The target is a HEPN domain-containing protein from Desulfosarcina.

Target sequence: MQYCPTCKALLKGNRICKRCRTDVSKALEAAEQAQAHLKLAAEAYTDNRFETMLHHARRAFSLHRTRSSRRLLACAALLQENFELALLTWKASMTVLKEK

Starting nanobody binder, numbered sequentially along the chain: EVQLVESGGGLVQPGGSLRLSCAASGRDFSLYAMGWFRQAPGKGRELVASIRAGGGSTYYPDSVEGRFTISRDNAKRMVYLQMNSLRAEDTAVYYCAALRVRGPGELEGYWGQGTQVTVSS

Every structure and binding outcome here comes from computation rather than experiment.

Problem: How do Ser50Tyr and Arg52Tyr, in the binder's CDR2, change affinity for the target?

Solution: They probably lower it, so the starting design remains the incumbent. Tyr50 adds target Leu78 to serine's contact with Phe83, while Tyr52 trades a salt bridge to target Glu81 for packing on Glu81 and Phe83. Binder Ala33 loses Phe83, suggesting that two new rings crowd this patch.

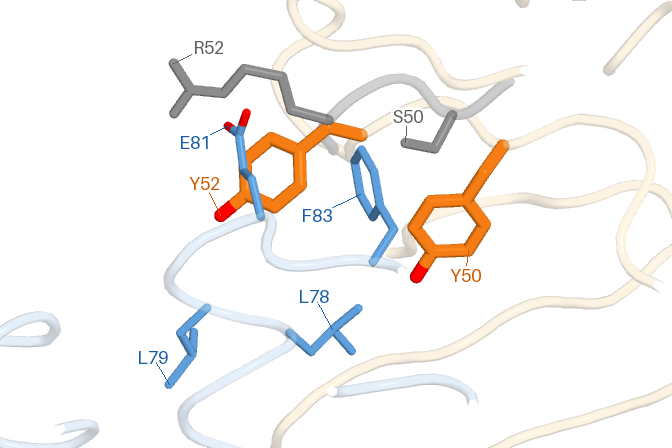
Ser50Tyr and Arg52Tyr near target Leu78, Glu81 and Phe83, with old side chains gray, new ones orange and target residues blue. Only one of the repeated predictions is pictured each time, with dashes for its possible hydrogen bonds; the text follows the consensus of the predictions, so the two can differ.

Problem: Gly35Phe in CDR1 with Tyr110Asp in CDR3 would impair recognition of the target. True?

Solution: Not true; predicted recognition stays steady, and the incumbent stands. Unlike glycine, Phe35 packs against target Phe83 and Leu87, but binder Ala33 and Leu99 lose their respective contacts there. Asp110 gives up tyrosine's packing on target Lys100. Gains and losses may cancel.

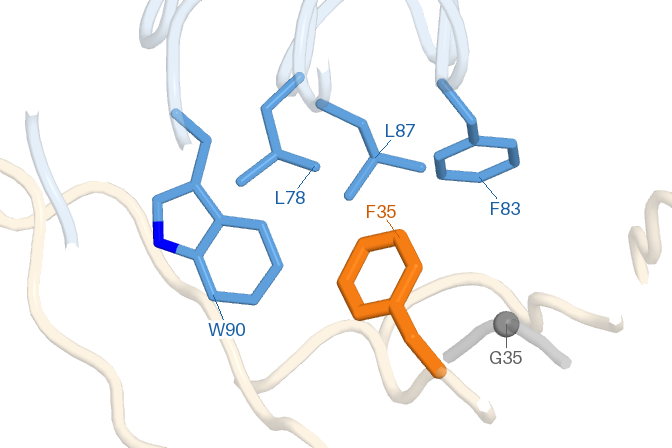
Gly35Phe beside target Phe83 and Leu87.

Problem: What's the verdict on Ala33Ser in CDR1 with Arg52Tyr?

Solution: Favorable: predicted binding improves, and this design becomes the incumbent. Ser33 keeps alanine's contact with target Phe83. Tyr52 packs against target Leu78, Glu81 and Phe83 and hydrogen-bonds to the backbone of the latter two. With serine still at binder position 50, this mix of nonpolar and polar contacts plausibly outweighs the lost salt bridge.

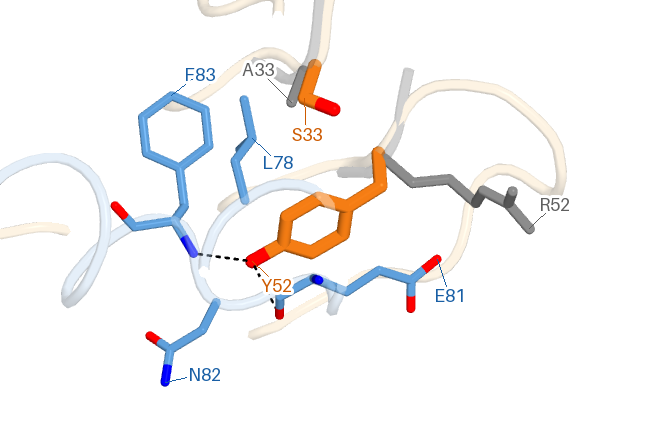
Ala33Ser and Arg52Tyr near target Leu78, Glu81 and Phe83.

Problem: Do Tyr52Arg and the CDR3 replacement Glu106Asp impair binding?

Solution: Yes, modelled binding is impaired, and neither is kept. Arg52 recovers the salt bridge to target Glu81 but forfeits both backbone hydrogen bonds and the packing on Leu78 and Phe83. Either acid at binder position 106 only grazes target Cys75, so losing tyrosine is the likelier cause.

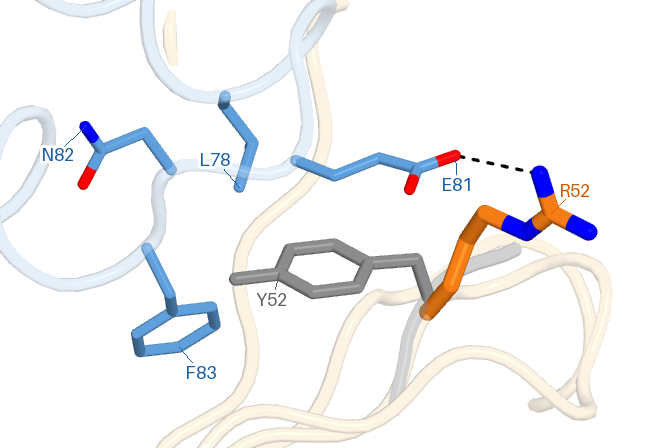
Tyr52Arg beside target Leu78, Glu81 and Phe83.

Problem: True or false: Gly103Leu and Leu107Asn, both in CDR3, make the nanobody a weaker binder.

Solution: True, it is predicted to be far weaker, with no reliable placement on the target. The incumbent stays. Its Gly103 skims target Tyr45 and Cys75, and its Leu107 rests on target Leu78 and Trp90. Polar asparagine may suit that greasy surface poorly, or the loop may need glycine's flexibility.

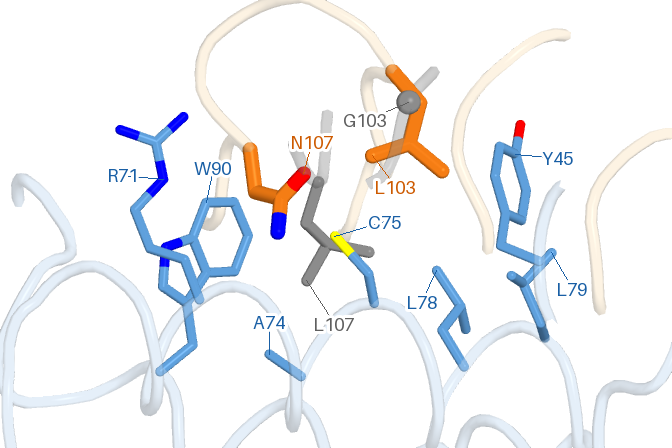
Gly103Leu and Leu107Asn with target Tyr45, Cys75, Leu78 and Trp90.

Problem: Classify the effect of Leu99Ile and Val101Ala, in CDR3, on binding as increased, decreased or unchanged.

Solution: Greatly decreased in the prediction, so both are dropped. Ile99 retains target Leu78 and Phe83 but loses Leu87. Val101 touches target Tyr45, Cys75, Leu78 and Leu79, whereas alanine reaches only Leu79. The binder shifts position, perhaps because this hydrophobic patch is underfilled.

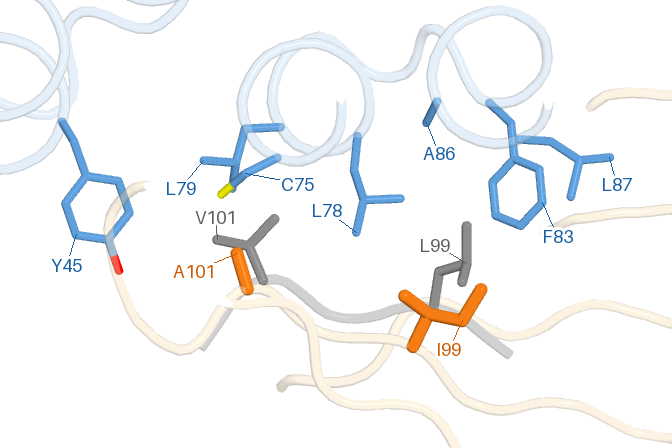
Leu99Ile and Val101Ala against target Tyr45, Cys75, Leu78, Leu79, Phe83 and Leu87.

Problem: How do Tyr52His and Leu107Ile change affinity?

Solution: They probably lower it, and the incumbent holds. His52 touches only target Glu81, without tyrosine's backbone hydrogen bonds. Ile107 keeps target Trp90 but exchanges Leu78 for Ala74 and Cys75. Both positions thus let go of Leu78, which may contribute.

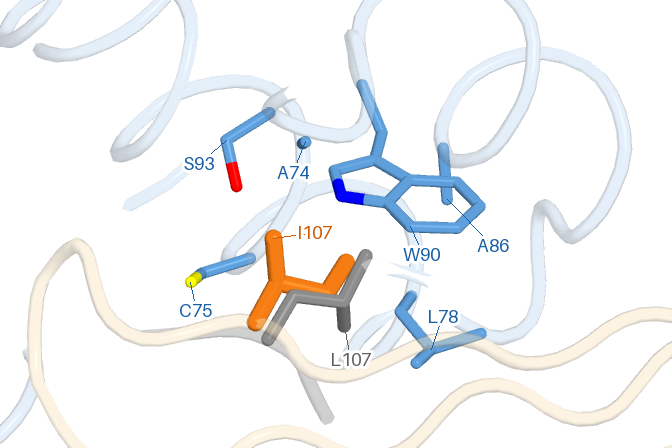
Leu107Ile near target Ala74, Cys75, Leu78 and Trp90.

Problem: Gly103Tyr with Gly105Tyr, in CDR3, would impair recognition. True?

Solution: True, recognition is expected to suffer badly, and neither is retained. Both glycines touch the target only lightly. Tyr105 gains packing on target Ala42, Tyr45 and Leu72, but Tyr103 finds no stable partner and binder Val101 loses Tyr45. The added bulk may distort the loop.

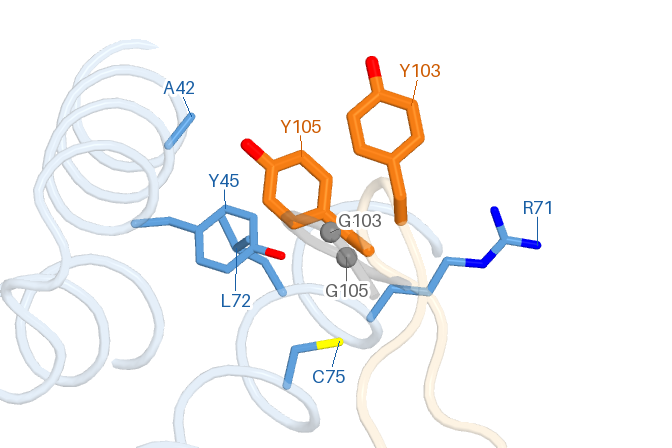
Gly103Tyr and Gly105Tyr near target Ala42, Tyr45 and Leu72.

Problem: What's the verdict on Ser50Lys with Leu107Phe?

Solution: Unfavorable, with much weaker predicted binding; the incumbent remains. Lys50 keeps target Phe83 and adds a hydrogen bond to Glu81's backbone. Phe107 extends leucine's contacts to target Ala74, Cys75 and Ala86. However, the binder moves, breaking its hydrogen bonds from Tyr52 to target Phe83 and from Ser57 to target Glu81. The larger side chains seem to fit only by disturbing CDR2.

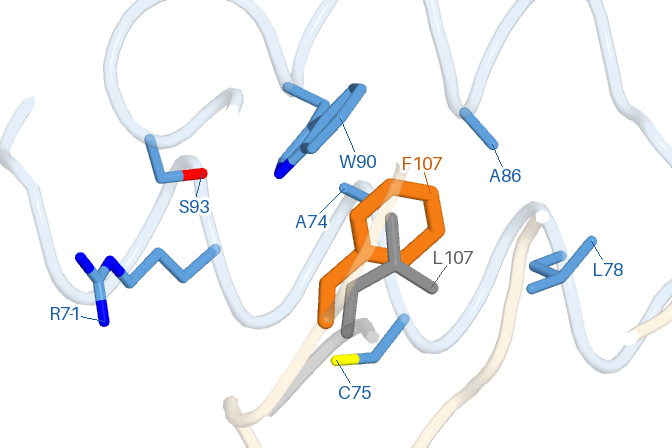
Leu107Phe among target Ala74, Cys75, Leu78, Ala86 and Trp90.

Problem: Do Met34Val in CDR1 and Gly109Phe in CDR3 impair binding?

Solution: No, they improve computed binding, giving a new incumbent. Binder position 34 hardly meets target Phe83 either way. Gly109 has no lasting contact, whereas Phe109 lies against target Leu87, Trp90 and Lys91, and binder Gly105 gains a backbone hydrogen bond to target Arg71. Covering more of this largely nonpolar helix face probably helps, though neither replacement is tested alone.

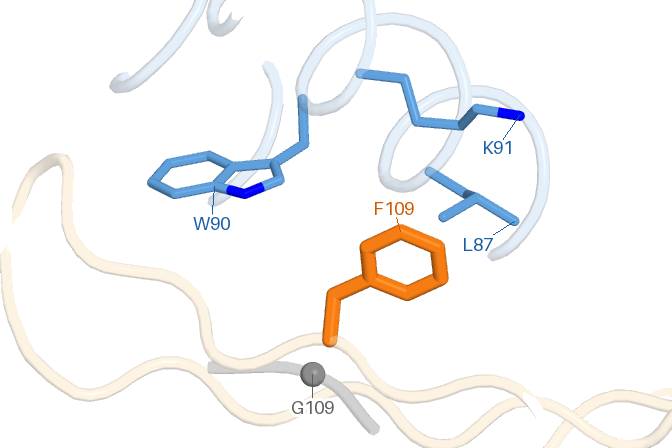
Gly109Phe beside target Leu87, Trp90 and Lys91.

Problem: True or false: Ser33Phe with the CDR3 replacement Ala97Met makes a weaker binder.

Solution: True, much weaker in the model, so both are discarded. Phe33 adds target Leu78 to serine's Phe83 contact, while Met97 leaves Phe83 for target Leu87 and Trp90. Binder Tyr52 loses Leu78 and its hydrogen bond to target Glu81, suggesting that the new bulk displaces it.

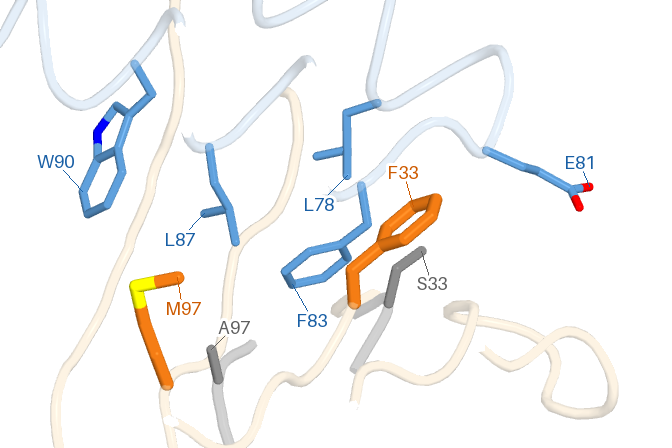
Ser33Phe and Ala97Met near target Leu78, Phe83, Leu87 and Trp90.

Problem: Classify the effect of Tyr52Phe with Pro104Gln, in CDR3, as increased, decreased or unchanged binding.

Solution: Sharply decreased in the prediction, with no dependable bound arrangement. The incumbent is kept. Phenylalanine lacks tyrosine's hydrogen-bonding hydroxyl, and glutamine replaces a rigid proline that sits on target Ala42 and Tyr45. Either loss could be responsible.

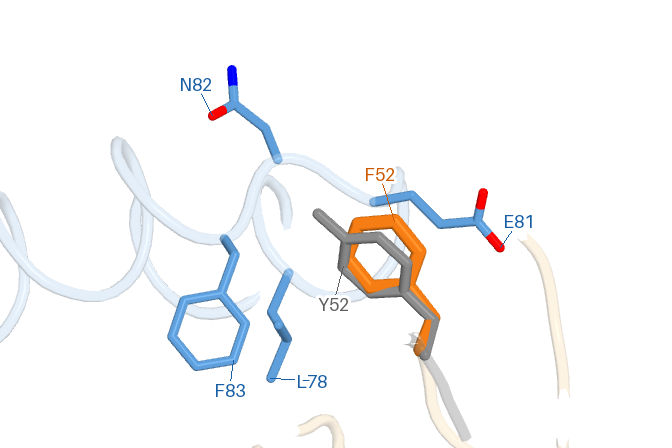
Tyr52Phe, laid onto the incumbent's pose, near target Leu78, Glu81 and Phe83.

Problem: How do Ser33Gly and Phe109Leu change affinity?

Solution: They probably lower it, leaving the incumbent in place. Gly33 scarcely reaches target Phe83, which serine packs against, and Leu109 keeps target Leu87 but not Trp90 or Lys91. Binder Tyr52 and Ala97 also lose target Leu78 and Phe83, respectively. Thinner packing at either site could explain the decline.

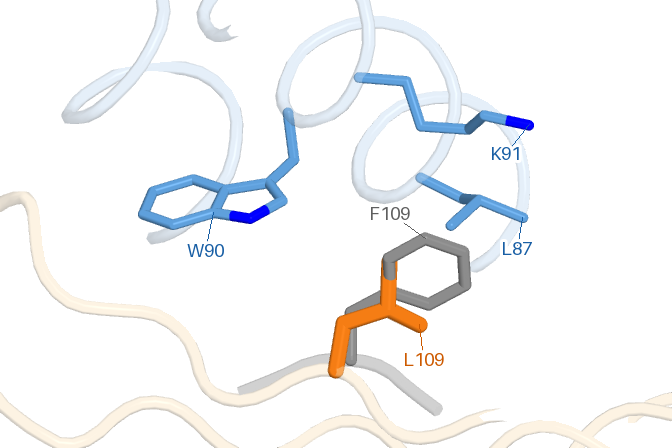
Phe109Leu beside target Leu87, Trp90 and Lys91.

Problem: Tyr52His with Val101Met would impair recognition. True?

Solution: True, predicted recognition is severely impaired, and neither is adopted. His52 again touches only target Glu81. Met101 preserves valine's contacts except target Leu78, and binder Pro104 loses target Ala42. Long, flexible methionine may fit less snugly, compounding the loss of tyrosine's hydrogen bonds.

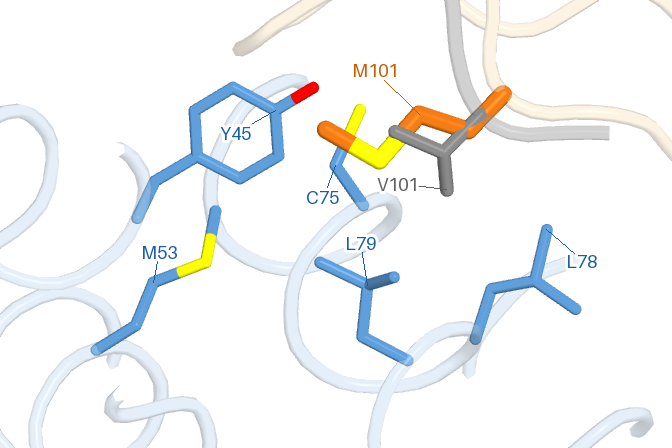
Val101Met among target Tyr45, Cys75, Leu78 and Leu79.

Problem: What's the verdict on Gly105Phe with Phe109Leu?

Solution: Favorable: modelled binding improves, and this design takes over as incumbent. Phe105 keeps glycine's backbone hydrogen bond to target Arg71 and adds packing on Ser68 and Leu72. Leu109 touches only target Trp90, covering less than phenylalanine. Since Phe109Leu also appears in a design predicted to be weaker, the new ring at 105 is the likelier source of the gain.

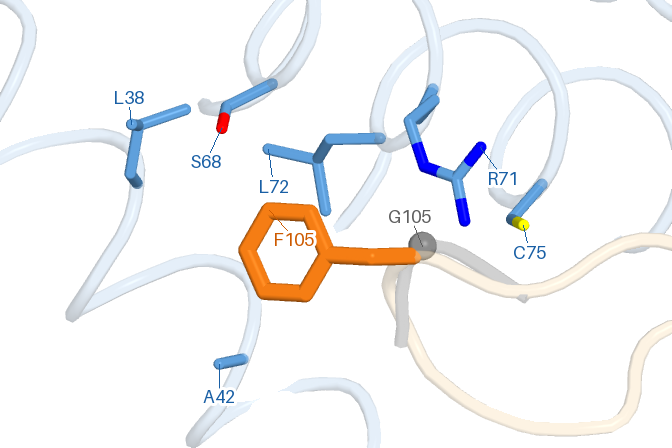
Gly105Phe near target Ser68, Arg71 and Leu72.

Problem: Do Ser33Ile and Val101Leu impair binding?

Solution: Yes, predicted binding falls steeply, and the incumbent stands. Ile33 reaches target Leu78 as well as Phe83, but binder Tyr52 loses its hydrogen bond to target Glu81, as it does in the Phe33 design. Leu101 gives up valine's contact with target Tyr45. Both sites may be too tight for larger side chains.

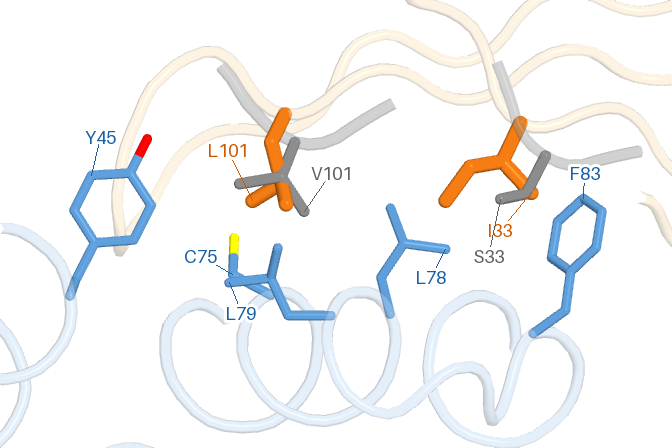
Ser33Ile and Val101Leu near target Tyr45, Leu78 and Phe83.

The best design carries Ala33Ser, Met34Val, Arg52Tyr, Gly105Phe and Gly109Leu, and is predicted to bind far better than the start, with a confidently modelled interface.

Final sequence: EVQLVESGGGLVQPGGSLRLSCAASGRDFSLYSVGWFRQAPGKGRELVASIYAGGGSTYYPDSVEGRFTISRDNAKRMVYLQMNSLRAEDTAVYYCAALRVRGPFELELYWGQGTQVTVSS

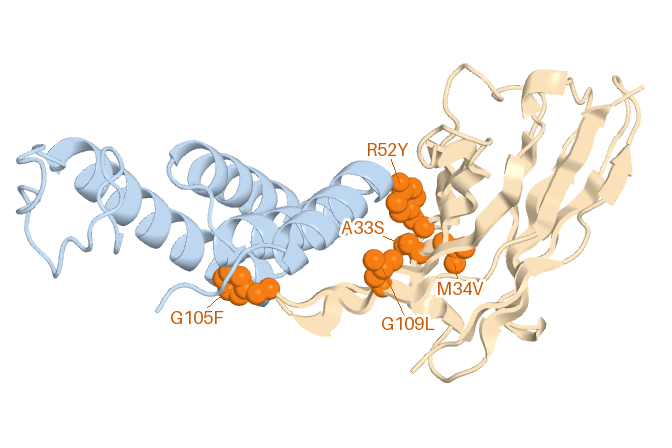
The whole final complex, with the target pale blue, the binder pale orange and side chains that differ from the start as orange spheres.

The predictions favor close hydrophobic packing on the target's helices, edged with hydrogen bonds. At binder position 52 they prefer tyrosine, which covers target Leu78 and Phe83 while bonding to the backbone at Glu81 and Phe83. Small neighbors, Ser33, Ser50 and Ala97, appear to leave it room, and binder Ser57 adds a hydrogen bond to target Glu81.

In CDR3, they favor Leu99 and Leu107 on the target surface formed by Leu78, Phe83, Leu87 and Trp90, with compact Val101 and Pro104 against target Tyr45. Larger nonpolar side chains are accommodated at binder positions 105, beside target Leu72, and 109, beside target Trp90. Binder Glu106 supplies a salt bridge to target Arg71, while framework Phe37 and Trp111 cover target Leu87.

Designs fare worse in the predictions when they add bulk at binder positions 33, 50 or 97, or replace Tyr52, Val101, Gly103 or Leu107. Because replacements come in pairs, blame for any one remains an inference, but extra contacts repeatedly fail to pay when they disturb the existing fit.